# Editing a minibinder against a recombinase zinc beta ribbon protein

The target is a recombinase zinc beta ribbon domain-containing protein from metagenomes, possibly just one domain of it.

Target sequence: MKRATANQYLSKYILLRDSFPSDRDVVVCCTCGRLVSRFSNKSHAGHFIPKGMGGSSGVYYDERNCHAQGFSCNITLEGNRTEYWPFMEKKYGREVIEELRRKHRLPRRHSITEYGIMYREKYKELLKEFGLKR

Starting binder: SELAKISKAQLKILKKYQSAKDNGELSEESLEKIEKKLVKIEKKLEKLKEGDDGDNEQEIEQLEDSAELKKELVQKQIRKLRKRQ

In silico complex, binder last:
């Protein structure tokens, strides 16, 4: 499976996971609160710990490292780190944040195909749970 | 369900704020009304959380997080408007 395809399944899963309970077509940007359609090219799975130097990260496919963001926060503000840190601390606590930072520093080999299949299946299961077809 | 009602009410508030902000129609009075509604949402979520046996924990936390974030942004906007005067 190509990296781009695996990353699309990760994004689809994260955006659906983070969709609003009364309207699963909409996500709330975790760093600024703006509403964005999860089908829009302006909605992103924003990474708390971004890719490291060389475009690799031990936590790139870690579900806890990814949350819904709009284009402004993820791209224009380069993740909106000032608001992302308080969000992560409140949601997960310092221990999880430190675990993500330790895991980020470890040498790793990602099986792109294994992660792509995993998030494809998680997305399908979540659609079924929410009673959605897409 | 009570969770579904709270979620729908909160979404209406979030849409109202976003539309008003996008159209340049935010006033101190409208922001204060939105803030009060978000405080009510937070109180309803706290009551629901107290009666919840864990089945809705993730969805309740999503709603709490979204309400708190918007309330803080609204509070910042109110302060910004007051400084311009």
């Amino acid at each position: 499976m190509k990296r781009a395809t695996a990353n699309q399944y990760l994004s689809k899963y994260i955006l659906l996971r983070d969709s609003f309970p009364s309207d699963r077509d909409v996500v709330v940007c975790c760093t600024c609160g703006r509403l964005v359609s999860r089908f829009s090219n302006k909605s992103h799975a924003g990474h708390f710990i971004p890719k490291g130097m060389g475009g690799s990260s031990g936590v790139y496919y870690d579900e806890r490292n990814c949350h819904a963001q709009g284009f402004s926060c993820n791209i224009t503000l380069e993740g909106n780190r000032t608001e992302y840190w308080p969000f992560m601390e409140k949601k997960y606590g310092r221990e999880v944040i430190e675990e993500l930072r330790r895991k980020h520093r470890l040498p790793r080999r990602h099986s792109i195909t294994e992660y792509g299949i995993m998030y494809r299946e998680k997305y399908k299961e979540l659609l079924k749970e929410f009673g959605l077809k897409r | 369900s009570e969770l579904a009602k709270i979620s729908k009410a909160q979404l209406k508030i979030l849409k109202k704020y976003q539309s008003a902000k996008d159209n340049g129609e935010l006033s101190e009075e409208s922001l204060e009304k939105i803030e009060k509604k978000l405080v009510k949402i937070e109180k309803k979520l706290e009551k629901l959380k107290e009666g919840d046996d864990g089945d809705n924990e993730q969805e309740i936390e999503q709603l709490e997080d979204s309400a708190e974030l918007k309330k803080e942004l609204v509070q910042k906007q109110i302060r910004k408007l007051r400084k311009r005067q």

Every structure and binding outcome here is a prediction from a modeled interface, and none is measured.

## Round 1

Are isoleucine in place of Leu63 and proline in place of Ser66, both in the binder's third helix, positive, negative or null for affinity?

Strongly negative, the prediction says, so the starting binder remains the working design. Leu63 rests against the target's Phe20 and Pro21, and Ser66 against its Val28, but the variant has no reliable placement. Proline disrupts helices and is the likelier culprit, though the edits are not tested apart.

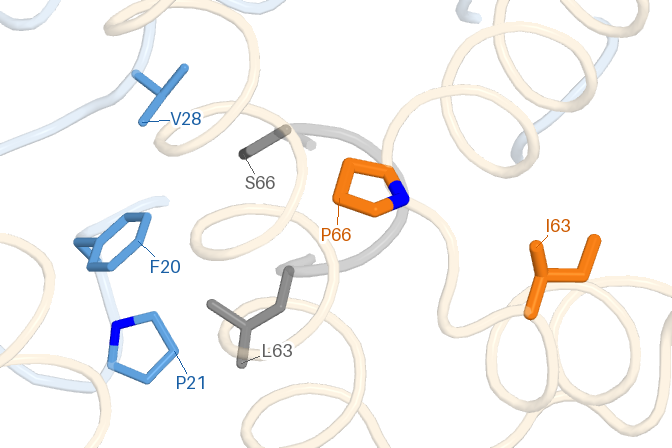
Ile63 and Pro66 overlaid on the earlier pose near target Phe20, Pro21 and Val28, with old side chains gray, new ones orange and target residues blue. In every panel, a dashed line is a polar contact in that particular model; some don't hold up in repeat predictions, and the text doesn't count them.

## Round 2

What is the call on alanine in place of Gln18, in the binder's first helix: keep, cut or indifferent?

Cut; predicted binding worsens sharply. Gln18 lies against the target's Arg34 and Leu35 and hydrogen-bonds to the Leu35 backbone. Alanine is short and has no polar side chain, which probably explains why no convincing complex emerges.

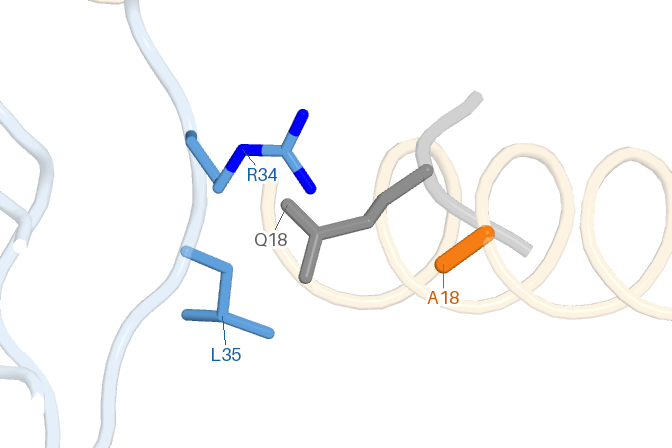
Alanine in place of binder Gln18, beside target Arg34 and Leu35.

## Round 3

Does leucine in place of both Lys8 and Asp65 make this a weaker binder?

Yes, it is predicted to be much weaker. Lys8, in the first helix, only grazes the target's Ser22, while Asp65, in the third, forms a salt bridge with the target's Lys90. Leucine cannot pair charges, but the variant docks too uncertainly to show which edit hurts.

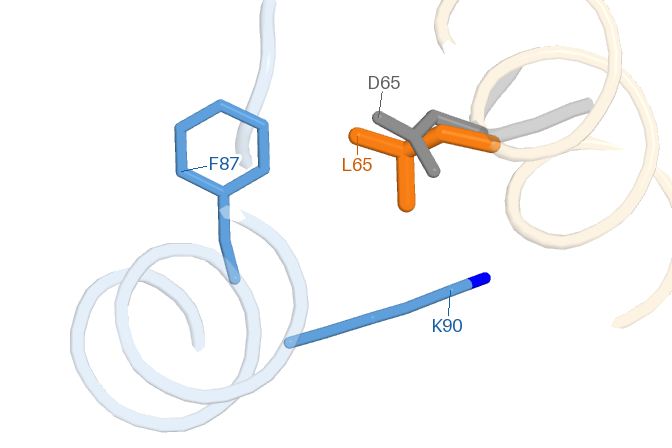
Leucine in place of binder Asp65, overlaid on the earlier pose near target Phe87 and Lys90.

## Round 4

What happens to affinity with glutamate in place of Asp22 and serine in place of Asp65?

Modeled affinity falls steeply. Glu22 preserves the first helix's salt bridge to the target's Arg34, but Ser65 gives up the one to its Lys90. The binder's Gln18 also slips off Arg34, while its Lys15 gains a bridge to the target's Asp23. Either edit could be responsible.

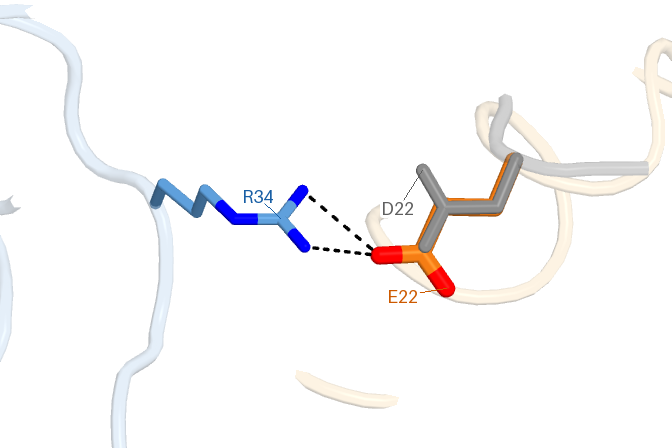
Glutamate in place of binder Asp22, beside target Arg34.

## Round 5

Would you expect glutamate in place of Gln10, in the first helix, to help the binder engage the target?

Yes, it is predicted to help, and Glu10 enters the working design. Both side chains lie against the target's Phe20, while the binder's Gln62 shifts a backbone hydrogen bond from the target's Arg17 to its Asp18. These contacts do not explain the gain. A negative charge may suit a target rich in lysine and arginine.

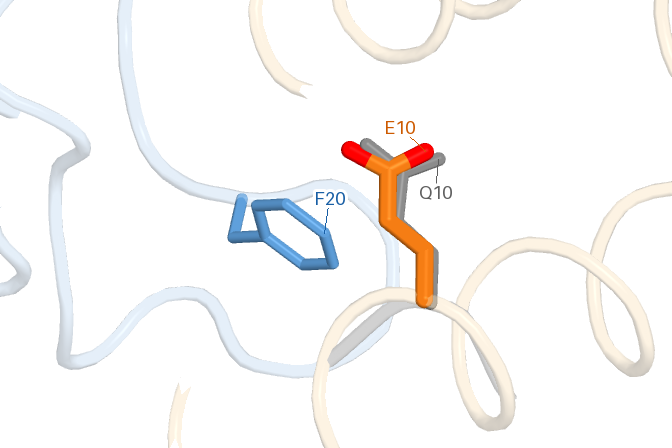
Glutamate in place of binder Gln10, beside target Phe20.

## Round 6

How does valine in place of Leu11, in the first helix, rate for affinity: positive, negative or null?

Very negative, by prediction. Leu11 spans the target's Phe20, Asp23 and Leu35, whereas valine reaches only Phe20. Being hydrophobic is apparently not enough here without the length to cover the patch.

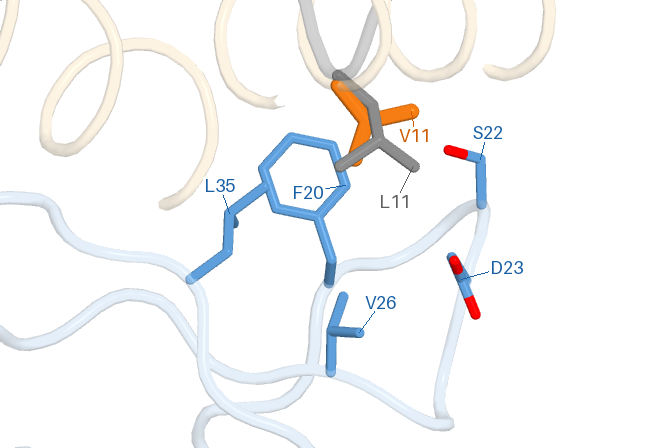
Valine in place of binder Leu11, among target Phe20, Ser22, Asp23, Val26 and Leu35.

## Round 7

Is histidine in place of Asp22 an edit to keep, cut or shrug at?

Cut; computed binding worsens. The salt bridge to the target's Arg34 disappears, His22 finds no lasting partner, and the binder's Gln18 loses touch with that arginine too. A mostly neutral ring seems a poor substitute for an acid facing a positive charge.

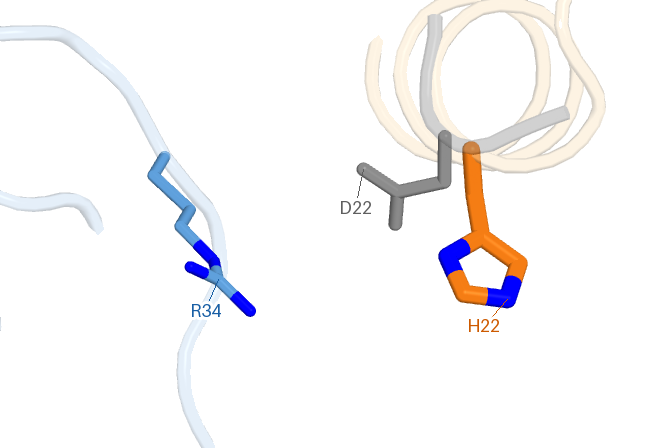
Histidine in place of binder Asp22, near target Arg34.

## Round 8

Do histidine in place of Lys8 and aspartate in place of Ser66 weaken the binder?

Yes, predicted binding is far weaker, and no dependable arrangement is found. Lys8 has little contact to lose, but Ser66 sits against the target's Val28. Pressing a charge onto that nonpolar side chain could be costly, although the histidine cannot be cleared of blame.

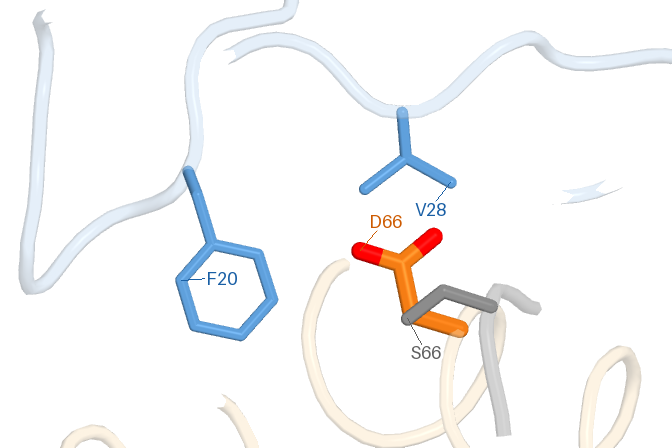
Aspartate in place of binder Ser66, near target Phe20 and Val28.

## Round 9

How does affinity respond to tryptophan in place of Glu59, in the third helix?

Predicted affinity drops a long way. Tryptophan still touches the target's Pro21 but forfeits the salt bridge to its Arg24. The binder's Leu11, Gln62 and Asp65 also lose their links to the target's Leu35, Asp18 and Lys90, respectively, suggesting that the bulky ring unsettles the wider interface.

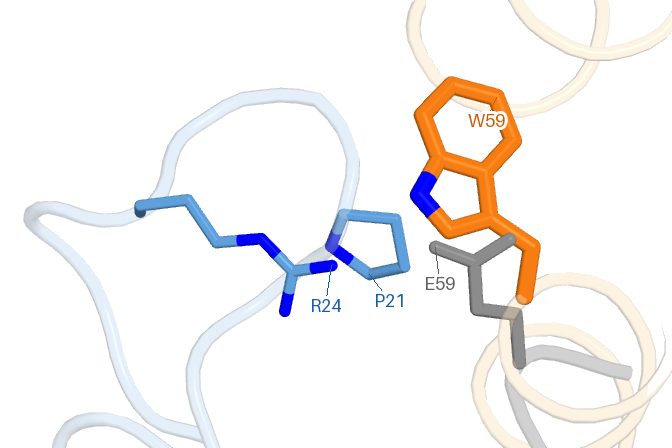
Tryptophan in place of binder Glu59, near target Pro21 and Arg24.

## Round 10

Should alanine in place of Ser7 and methionine in place of Asp65 help engagement?

Yes, the prediction improves, and both join the working design. In the first helix, Ala7 sheds serine's side-chain hydrogen bonds to the target's Ser22 but keeps the packing and the backbone bond. Met65 trades a salt bridge for packing against Phe87, Lys90 and Lys91 on a target helix. The binder's Glu72 now pairs with Lys90, and its Gln62 meets the target's Pro21.

Flexible methionine plausibly suits an aromatic ring flanked by lysine stems. Still, neither edit is isolated, and leucine at 65 fared badly in another pairing.

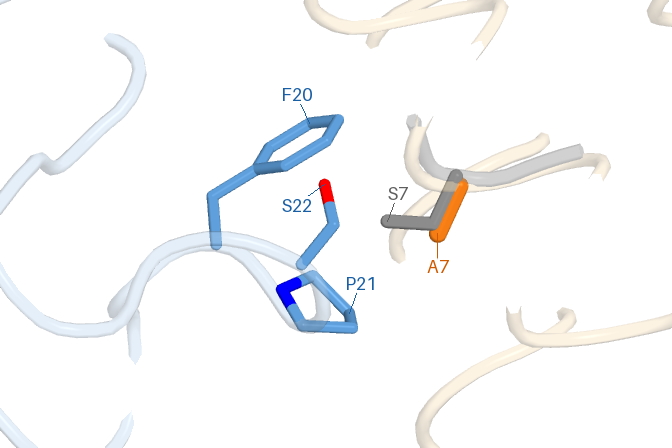
Alanine in place of binder Ser7, beside target Phe20, Pro21 and Ser22.

## Round 11

Is asparagine in place of Lys70, in the third helix, positive, negative or null for affinity?

Heavily negative in the model. Lys70 lies against the target's Gly33, whereas Asn70 holds no stable contact and the binder sits differently. Glycine leaves the target's backbone exposed, and lysine's long stem may be needed to reach it.

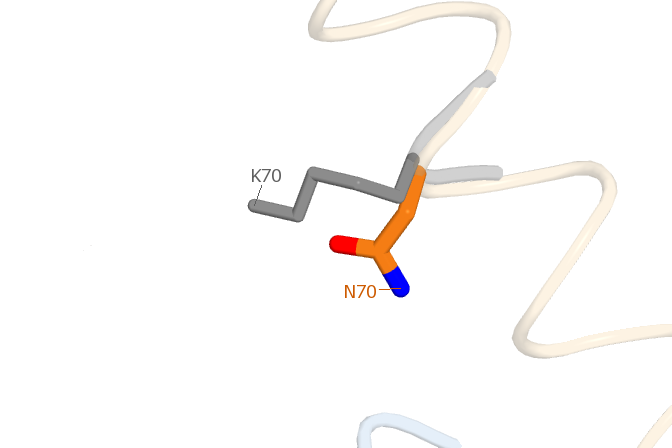
Asparagine in place of binder Lys70, with the old binder overlaid on the new pose and no target residue near enough to draw.

## Round 12

What is the verdict on glutamine in place of Glu10: keep, cut or indifferent?

Cut; predicted binding declines. Position 10 still touches the target's Phe20, but the binder's Ser66 loses contact with the target's Val28. This reversal of round 5 supports the preference for glutamate without revealing its cause.

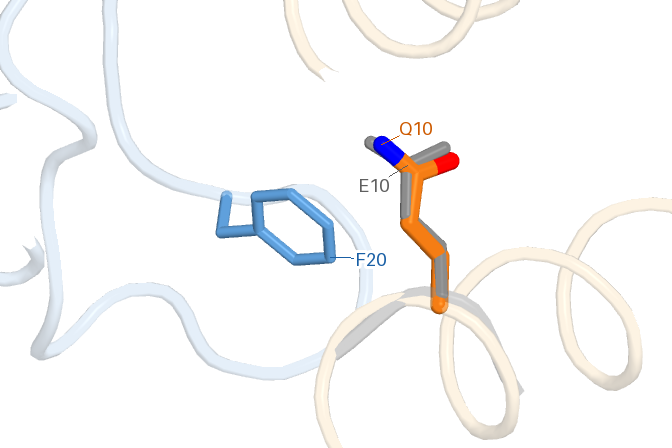
Glutamine in place of binder Glu10, beside target Phe20.

## Round 13

Is the binder weaker with valine in place of Glu28 and asparagine in place of Lys70?

Yes, far weaker by prediction. Position 28, in the second helix, makes no persistent target contact before or after. Position 70 again lets go of the target's Gly33, and the binder shifts. The asparagine did this much harm alone, so valine evidently offers no rescue.

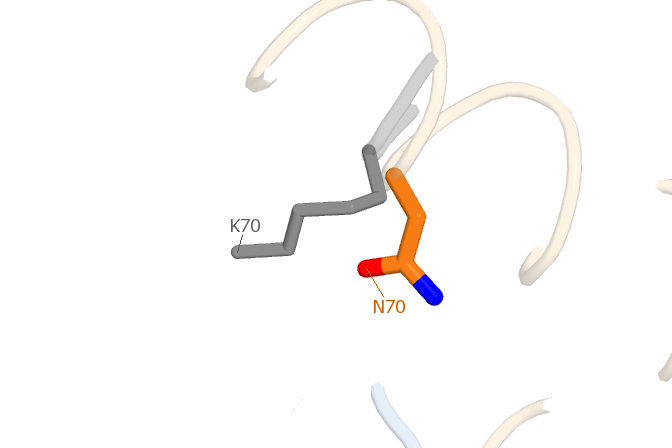
Asparagine in place of binder Lys70, the old binder superimposed on the new pose, with no target residue in drawing range.

## Round 14

What happens to affinity with histidine in place of Gln18?

It is expected to fall. Histidine keeps the packing against the target's Arg34 and Leu35 but lacks the hydrogen bond to the Leu35 backbone. Filling the space appears to do only part of glutamine's job.

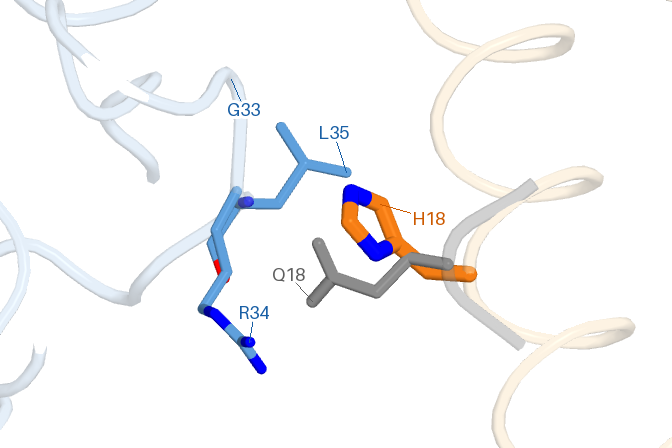
Histidine in place of binder Gln18, beside target Gly33, Arg34 and Leu35.

## Round 15

Would threonine in place of Gln62 and asparagine in place of Lys70 help the binder engage?

No, they are predicted to hinder it badly. Gln62 hydrogen-bonds from the third helix to the backbone of the target's Asp18 and Ser19 and touches its Pro21. In the repositioned binder, Thr62 instead meets the target's Phe20 and Val28, and Asn70 swaps Gly33 for a hydrogen bond to Arg34. Since asparagine is damaging alone, threonine's share is unclear.

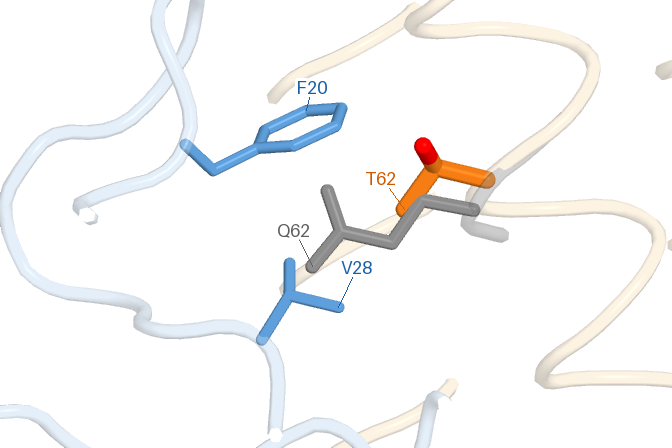
Threonine in place of binder Gln62, with the old binder overlaid on the new pose, near target Phe20 and Val28.

## Round 16

How do tyrosine in place of Glu61 and glutamine in place of Glu68, both in the third helix, rate for affinity?

Strongly negative, as computed. The glutamates form salt bridges with the target's Lys91 and Lys90, respectively. Tyr61 leans on Lys91 and hydrogen-bonds to the Lys90 backbone, while Gln68 only brushes Lys90. The binder's Met65 loses Lys91, though its Lys70 gains a bond to the target's Gly33 backbone. Together, the new contacts seem poor compensation for the lost charge pairs.

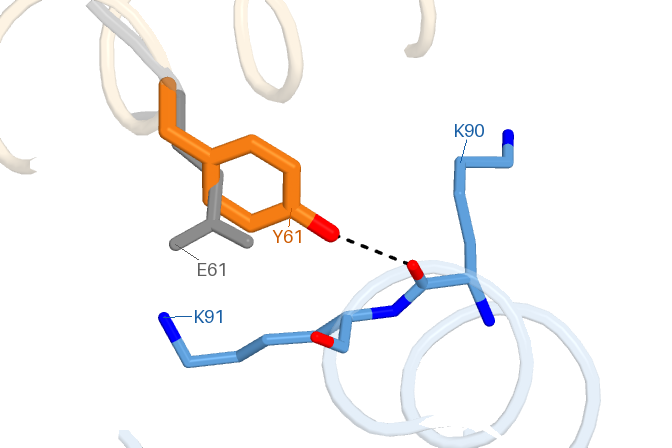
Tyrosine in place of binder Glu61, beside target Lys90 and Lys91.

## Round 17

Should glutamine in place of Leu14 and serine in place of Lys70 be kept or cut, or do they not matter?

Cut; modeled binding is much worse. Leu14, in the first helix, bridges the target's Phe20 and Leu35. With the binder now seated differently, Gln14 touches the target's Arg34 and bonds to its Leu35 backbone, while Ser70 leaves Gly33 to hydrogen-bond with Arg34. Lost hydrophobic packing and a shorter side chain at 70 could both contribute.

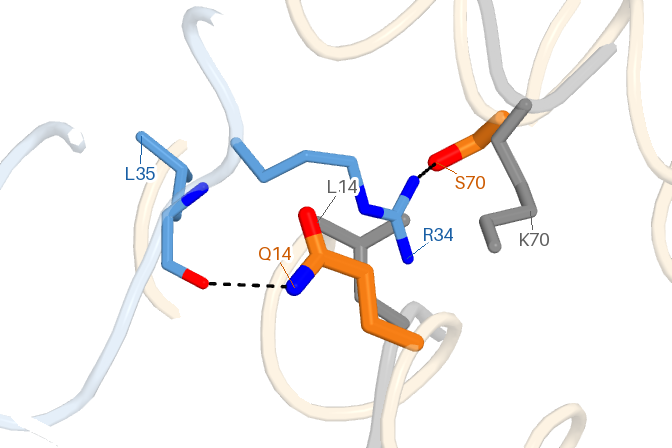
Gln14 and Ser70, with the old binder overlaid on the new pose, near target Arg34 and Leu35.

## Round 18

Does tyrosine in place of Gln18 make a weaker binder?

Yes, a far weaker one is predicted. Tyrosine hydrogen-bonds to the backbone of the target's Cys32, Gly33 and Arg34 and lies against Gly33 and Arg34, but abandons Leu35. The binder's Glu68 adds packing with the target's Lys90, while its Ser66 loses Val28. Like alanine and histidine, tyrosine misses the Leu35 backbone bond, which seems to matter more than the bonds gained.

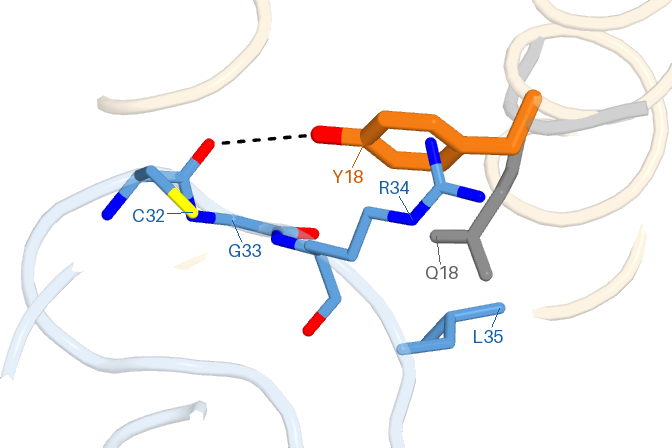
Tyrosine in place of binder Gln18, beside target Cys32, Gly33, Arg34 and Leu35.

## What this target wants from a binder

The best design is the one from round 10, carrying Ala7, Glu10 and Met65. It is predicted to bind far better than the starting binder, with a confidently modeled interface.

Final binder: SELAKIAKAELKILKKYQSAKDNGELSEESLEKIEKKLVKIEKKLEKLKEGDDGDNEQEIEQLEMSAELKKELVQKQIRKLRKRQ

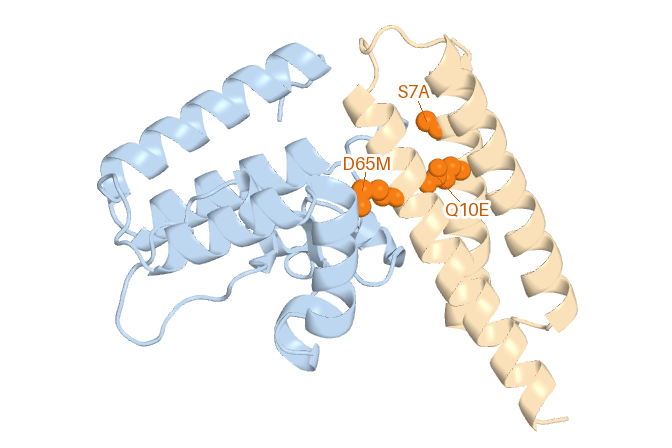
The whole final complex, with the target pale blue, the binder pale orange and the side chains that differ from the start as orange spheres.

The predictions favor hydrophobic cover for the target's Phe20, Pro21 and Leu35, supplied by the binder's Leu11, Leu14 and Leu63. They favor glutamine at binder position 18 to bond with the Leu35 backbone, lysine at 70 to reach the target's Gly33, and glutamate over glutamine at 10. Ala7 and Met65 are favored as a pair, and Gln62 supplies further backbone bonds.

Around this core, the favored design sets acids against the target's positive charges: binder Asp22 with Arg34, Glu59 with Arg24, Glu61 with Lys91, and Glu68 and Glu72 with Lys90.

The predictions argue against shortening binder positions 11 or 70, replacing Gln18, or trading the acids at 22 and 59 for rings. On evidence from paired edits only, they also discourage proline or aspartate at 66, a polar residue at 14, and removing the charges at 61 and 68 together.